# Side chains at the interface of a minibinder and an archaeal PIN domain

The target was a PIN domain-containing protein from Archaea.

Target sequence: MFLIDTNIFLEIMLQQEKKEKCKRFLRENIGKLKISDFSLHSIGVILFKLGKLDYFGKFIEDILPNIDLLALDIDLYKNLPKIVEEMNLDFDDSYHYLLAKSNKLKIVTMDSDFEKIKDVEIIFL

Starting minibinder sequence: QIEALKKLVKKFKEYVEKNKGKDKNAPVPMTSFVSQLSDGERRLFRQAAAFVLGIGANPDESVTFKELEEILKIAERMLKAAQ

The predicted pose of the binder on its target:
Amino acid sequence: MFLIDTNIFLEIMLQQEKKEKCKRFLRENIGKLKISDFSLHSIGVILFKLGKLDYFGKFIEDILPNIDLLALDIDLYKNLPKIVEEMNLDFDDSYHYLLAKSNKLKIVTMDSDFEKIKDVEIIFL
Amino acid sequence: QIEALKKLVKKFKEYVEKNKGKDKNAPVPMTSFVSQLSDGERRLFRQAAAFVLGIGANPDESVTFKELEEILKIAERMLKAAQ
């Protein structure tokens, strides 16, 4: 089961260098894909800023029905300040680390900041 | 949902077979095929197509034969995951 980082979806939608690798990973793992509420919101904000909200609508209609949406349990939010400090991760990365750890998920990302994480499996694309 | 996906996969397998033998880059017309889908089947087709063609792509007029085969594989994976 895979928690897909925000940058994987954006690589595809913004037609970046690794879009084909990202598309391949998603289609090969249908039924095993998770997205955080934070990532979904971030995609919306970024696409709005770029004047591409029609792409967000298509993402919701065409991709999201085959991806499970997860939110961090409210009881776990209190652990985030300690994780930010101890892991030296930004808040977004700390959120995804804790979400993945608590749900026994692998993280799929292009962000090298995840290299320091040892107790959650990280798949770099 | 599951019933619409089963019907889509069946119709899609038949259409792939009808076009078997085409070059992988040959265009395959999709307008007639898409017009025969229910609203639910059409939504599922677009979902499967998005995983192959990318978010925002339009599969309704034409795809390559290679893309047609890949979309079928995705629809089959969607069905397996839903069962």

All structures and effects on binding described here were computed, and none was measured.

## Helix 4 and the surfaces away from the target

The first mutant, Met78Lys, was expected to reduce affinity sharply relative to the starting design. In helix 4 of the binder, Met78 had rested against the target's Ile30 and Asn66. With lysine there, the binder could not be placed reliably on the target. Both side chains are long and flexible, but lysine ends in a charge that is costly to remove from water, which probably made it a poor neighbor for Ile30.

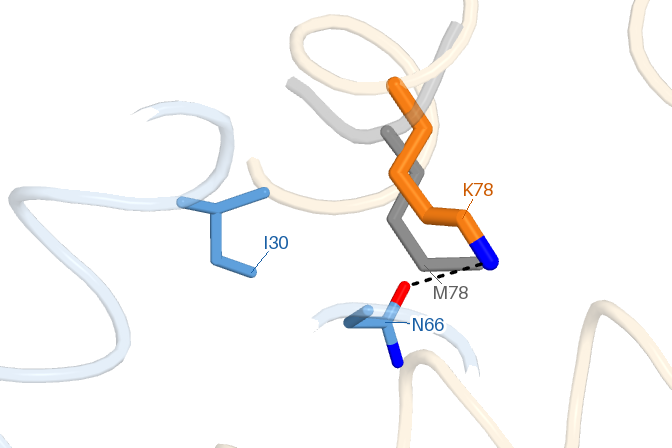
Met78Lys beside target Ile30 and Asn66, with the old side chain in gray, the new one in orange and the target's residues in blue. Each close-up shows one of several predicted models, with close polar atoms joined by dashes; the text follows the consensus of the predictions, so the two can differ.

Leu44Lys was predicted to be tolerated, and the starting design remained the running best. Position 44 lay in binder helix 3, but neither leucine nor lysine made lasting contact with the target. Here a new charge had no interface packing to disturb.

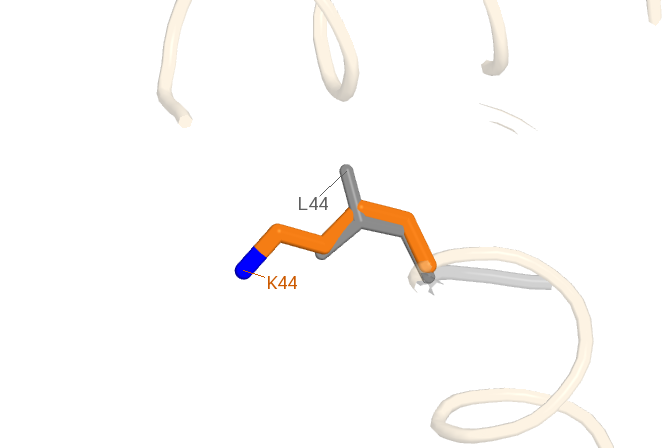
Leu44Lys, with no target residue near enough to be drawn.

For Ala50Tyr/Phe51Tyr/Met78Glu, the predicted effect was strongly negative. In helix 3, Ala50 had sat against the target's Asp62 and Ile63, while Phe51 had reached target Leu26, Arg27, Ile30, Ile63 and Asn66. The mutant yielded no trustworthy binding geometry. Crowding at position 50, a hydroxyl among nonpolar groups at 51 and a charge at 78 were all plausible causes, but their effects could not be separated.

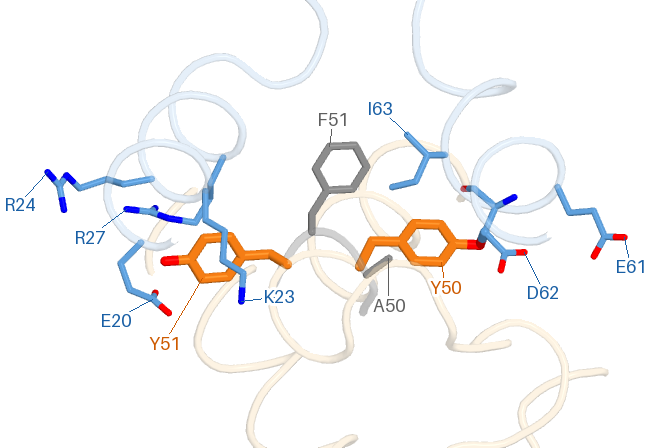
Phe51Tyr and Ala50Tyr, with target residues including Lys23, Arg27, Asp62 and Ile63.

Lys10Glu left the modelled interaction essentially unchanged and was not retained. This helix 1 position did not engage the target with either side chain, which probably explained why even a charge reversal mattered so little.

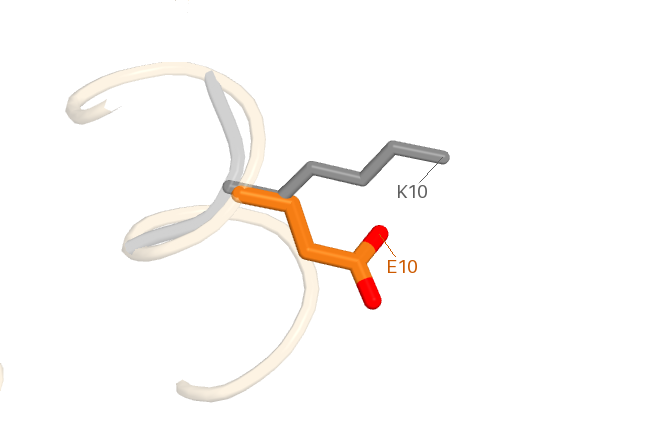
Lys10Glu, which has no target residue close enough to show.

Met78Gly was predicted to destabilize the complex greatly. Glycine gave up the methionine's contacts with target Ile30 and Asn66, and the hydrogen bond from binder Gln47 to Asn66 disappeared too. Since this replacement added no charge, it suggested that the methionine's packing was valuable in itself, although glycine may also have loosened the helix.

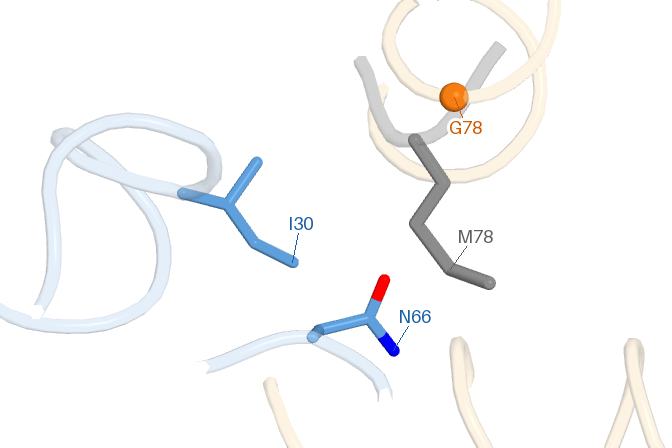
Met78Gly next to the target's Ile30 and Asn66.

## The central helix and the loop that follows it

The modelled interaction became much weaker with Phe51Met/Glu70Arg/Met78Glu, and the binder's position on the target was uncertain. The mutant removed the aromatic ring at 51 and put a charge at 78, changing both of these partners of target Ile30 at once. It also turned Glu70, a helix 4 residue that had grazed target Arg27, into a residue of like charge to that arginine. Any of these could have contributed.

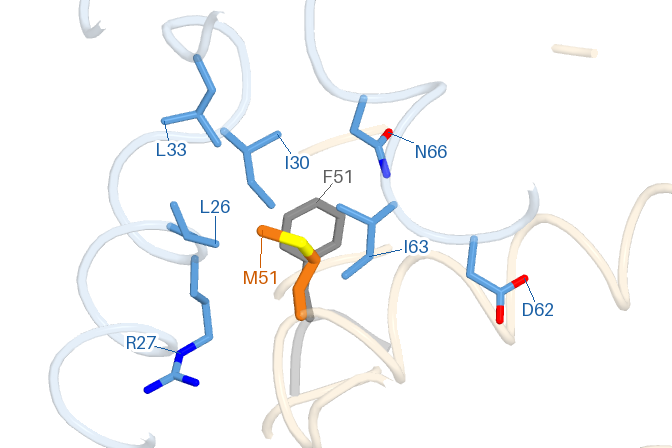
Phe51Met among target Leu26, Arg27, Ile30, Ile63 and Asn66.

Ile55Leu was expected to leave affinity about the same, so the running best kept its isoleucine. From the loop after helix 3, Ile55 had nestled against the target's Met13, Lys58, Phe59 and Ile63, and leucine reached the same residues. This largely nonpolar site apparently accepted either branching pattern.

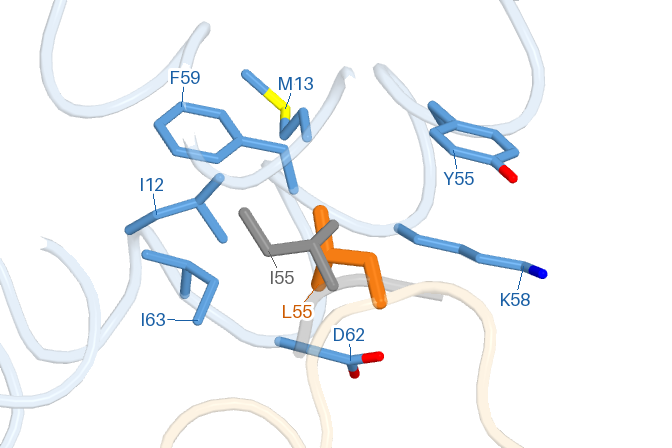
Ile55Leu with target residues including Met13, Lys58, Phe59 and Ile63.

Arg46Asp/Gly56Met/Met78Gln was predicted to be severely damaging and gave no dependable model of the complex. Binder Arg46, in helix 3, had only brushed target Asp62, as the loop residue Gly56 had brushed target Lys58. Aspartate could have repelled Asp62, and methionine could have restricted the loop. Glutamine meanwhile offered a polar amide to target Ile30, in a position already shown to be sensitive, though it was not tested alone.

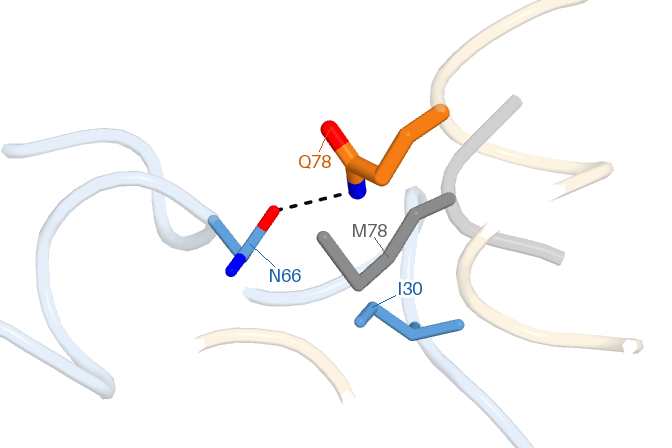
Met78Gln alongside target Ile30 and Asn66.

A large loss of affinity was also expected for Gln47His/Phe51Arg/Ile55Pro. Gln47, in helix 3, had lain against the target's Asp62 and Pro65 and formed a hydrogen bond with Asn66. No bound arrangement could be assigned with confidence to the mutant. Histidine may have missed that bond, arginine brought a charge to the phenylalanine's nonpolar surroundings, and proline constrained the loop, so no single cause stood out.

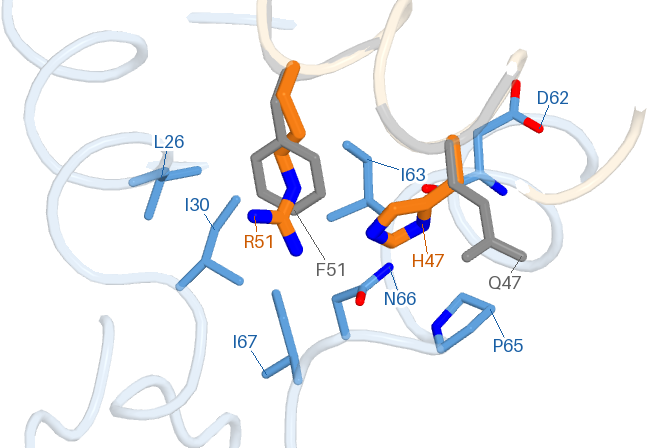
Phe51Arg and Gln47His, laid onto the earlier design's pose, with target residues including Leu26, Ile30, Asp62, Pro65 and Asn66.

Gly54Lys had a roughly neutral predicted effect and was not carried forward. The loop glycine had been at the fringe of target Lys23, and lysine made similarly light contact with Lys23 and Gln15. Binder Ile55 now met target Tyr55 but lost Phe59 and Ile63, while binder Glu70 gained a salt bridge to target Arg27. These gains and losses may have offset one another.

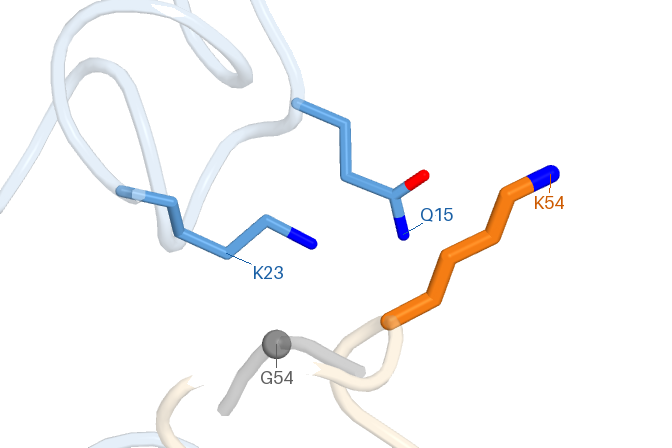
Gly54Lys near the target's Gln15 and Lys23.

## Helix 3 and the target's hydrophobic patch

On its own, Phe51Met was predicted to destabilize the complex substantially. Methionine kept the contacts with target Leu26, Arg27 and Ile30 but no longer reached Ile63 or Asn66. Target Asn66 also lost its hydrogen bond with binder Gln47 and its contact with binder Met78. Hydrophobicity was evidently not enough: the broad, rigid ring seemed to bridge both sides of the patch and help hold its neighbors in place.

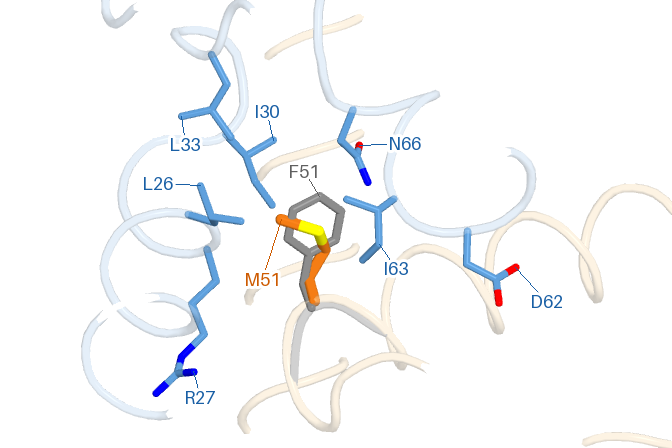
Phe51Met, with target Leu26, Arg27 and Ile30 and the nearby Asp62, Ile63 and Asn66.

With Gln47Arg/Ala50Asp/Gly54Asn, the predicted effect was heavily negative, and the model settled on no reliable placement. Aspartate at 50 would have put a negative charge against target Asp62 and Ile63, while arginine at 47 could have broken the hydrogen bond to Asn66. Position 54 had already accepted lysine, making asparagine the less likely cause, although it was not cleared.

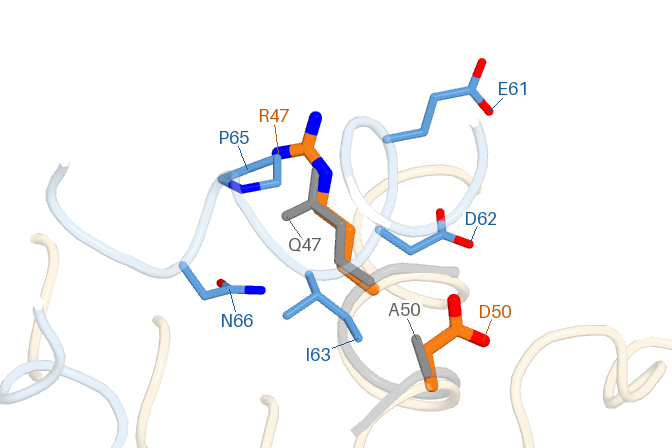
Gln47Arg and Ala50Asp beside target Glu61, Asp62, Ile63, Pro65 and Asn66.

Ala50Arg/Ile55Met/Ile74Tyr made the modelled interaction far weaker and left the docking in doubt. Ile74, in helix 4, had leaned against the target's Arg27 and Ile30. Tyrosine there and arginine at 50 both added considerable bulk, while methionine changed the shape of the loop's nonpolar contact. Crowding was a reasonable explanation, though it could not be pinned to one position.

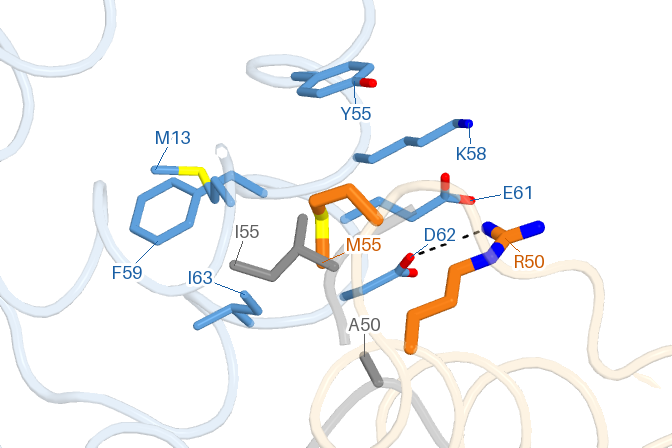
Ile55Met and Ala50Arg, with target residues including Met13, Phe59, Asp62 and Ile63.

Ala50Lys/Ile55Glu/Ile74Arg was expected to reduce affinity drastically, again without a credible bound structure. Every replacement exchanged a nonpolar contact residue for a charged one. Lysine at 50 might in principle have paired with target Asp62, and glutamate at 55 with target Lys58. The cost of burying charges beside Ile63 and Phe59 probably outweighed any such pairing, and arginine at 74 may have repelled target Arg27.

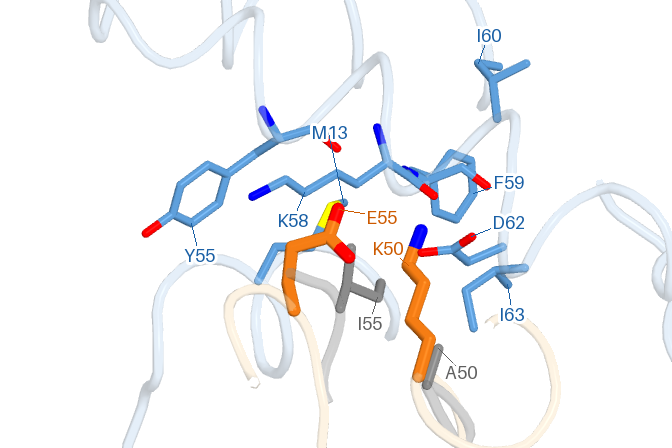
Ile55Glu and Ala50Lys, laid onto the earlier design's pose, near target Met13, Lys58, Phe59, Asp62 and Ile63.

The single replacement Phe51His was predicted to be highly damaging. Histidine still touched target Ile30 and Ile63 but lost Leu26, Arg27 and Asn66. Its smaller, more polar ring apparently could not cover the patch. Together with the methionine result, this suggested that position 51 needed a ring both large and nonpolar.

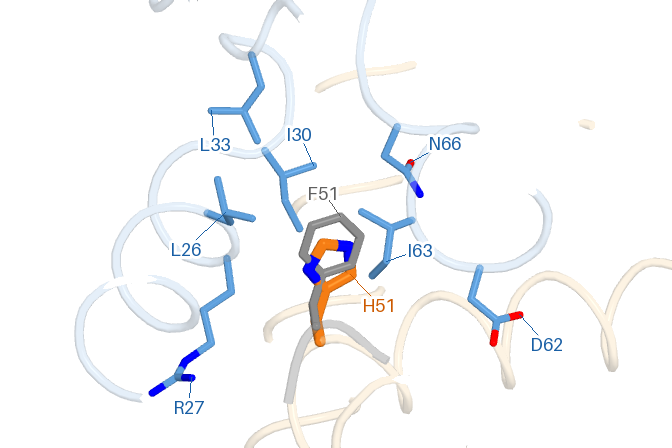
Phe51His amid target Leu26, Arg27, Ile30, Ile63 and Asn66.

Arg46Met/Phe51Leu/Met78Gln was predicted to destabilize the complex markedly, and its binding mode remained unresolved. Methionine removed the charge near target Asp62, leucine offered less surface than phenylalanine, and glutamine made position 78 polar. The outcome was consistent with the sensitivity of positions 51 and 78 without isolating either.

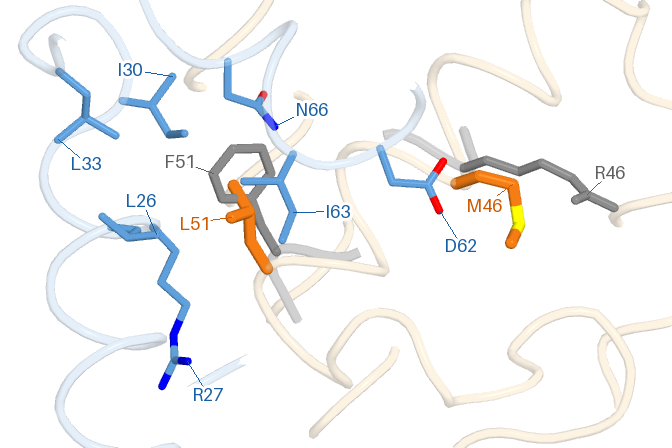
Phe51Leu with target residues including Leu26, Arg27, Ile30 and Ile63.

## Helix 4 beside target Arg27, and the binder's loop

Ile74Pro was expected to enhance affinity, and this mutant became the running best. Proline made only glancing contact with target Arg27 and Ile30, where isoleucine had pressed against both. Elsewhere, the backbone of binder Phe51 gained a hydrogen bond to Arg27. Binder Arg77, which had hydrogen-bonded to the backbone of Arg27 in the starting design, now also lay against target Glu28. A more compact residue may have let the surrounding groups settle better, though proline could also have altered the helix.

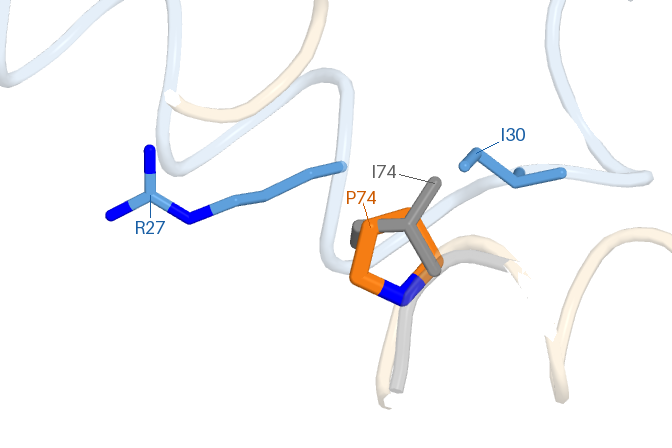
Ile74Pro next to target Arg27 and Ile30.

Added to this running best, Ile55Val was predicted to be tolerated, with no clear gain, and was not kept. Valine retained target Met13 and Lys58 but fell short of Phe59 and Ile63. The contacts did not explain why that loss cost so little.

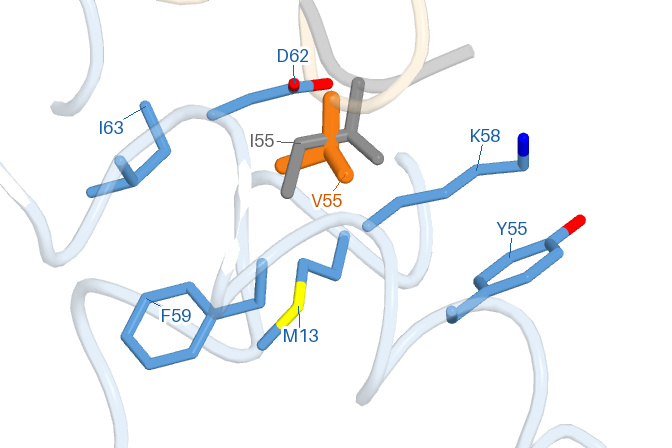
Ile55Val near target residues including Met13, Lys58, Phe59 and Ile63.

For Ile55Val/Lys66Glu/Pro74Ala, also built on the Pro74 design, the predicted effect was positive, and all three replacements were kept. This time valine reached target Met13, Lys58, Phe59 and Ile63. Binder position 66, in helix 4, stayed clear of the target as either lysine or glutamate, and Ala74 only skimmed target Ile30. Binder Glu70 gained a salt bridge with target Arg27, while the Phe51 backbone lost its hydrogen bond to that residue.

Alanine may have kept position 74 compact while suiting a helix better than proline. No replacement could be credited individually, however. Valine alone had been neutral, and the same salt bridge had appeared with Gly54Lys without a net benefit.

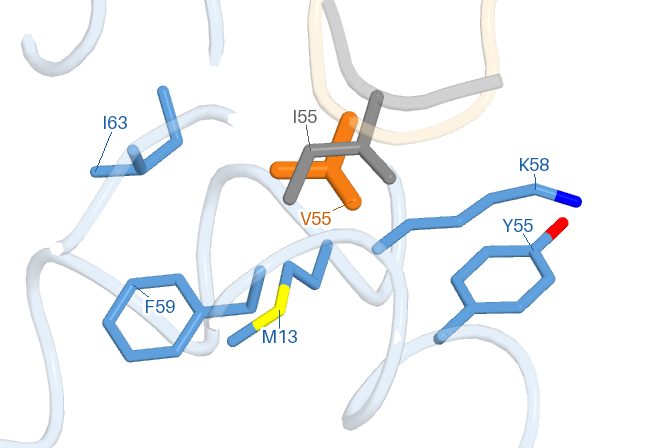
Ile55Val with target Met13, Tyr55, Lys58, Phe59 and Ile63.

## The interface as a whole

This last mutant was the best design overall. It differed from the start by Ile55Val/Lys66Glu/Ile74Ala, its interface was modelled with confidence, and its predicted interaction was far stronger than that of the starting design.

Final minibinder sequence: QIEALKKLVKKFKEYVEKNKGKDKNAPVPMTSFVSQLSDGERRLFRQAAAFVLGVGANPDESVTFEELEEILKAAERMLKAAQ

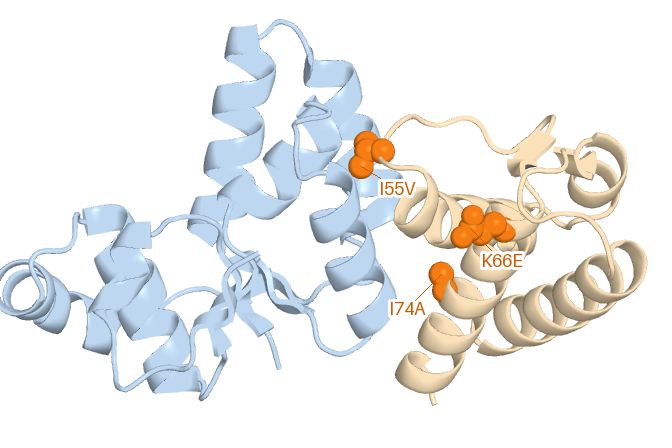
The final complex, with the target in pale blue, the binder in pale orange and the side chains that differ from the start as orange spheres.

The predictions favored a nonpolar center built around the target's Leu26, Ile30 and Ile63. Binder position 51 was best served by phenylalanine, which spanned that patch, and position 78 by methionine against target Ile30 and Asn66. Position 55 accepted isoleucine, leucine or valine near target Met13 and Phe59. Position 74 did better with a compact residue than with isoleucine. Alanine stayed at 50, against target Ile63, although larger residues there were tested only in combinations.

Polar contacts bordered this center in the final model. Binder Gln47 hydrogen-bonded to target Asn66, and binder Val52 made a backbone hydrogen bond with target Lys23. Target Arg27 formed a salt bridge with binder Glu70 and, through its backbone, a hydrogen bond with binder Arg77, which also lay against target Glu28 and Ile30.

The predictions argued most clearly against a smaller or more polar side chain at binder position 51, and against a charge or the loss of the side chain at 78. Combinations that brought bulk or charge to position 50, or charge to 55, also fared poorly. New charges were tolerated at positions 10, 44, 54 and 66, which lay at the edge of the interface or outside it.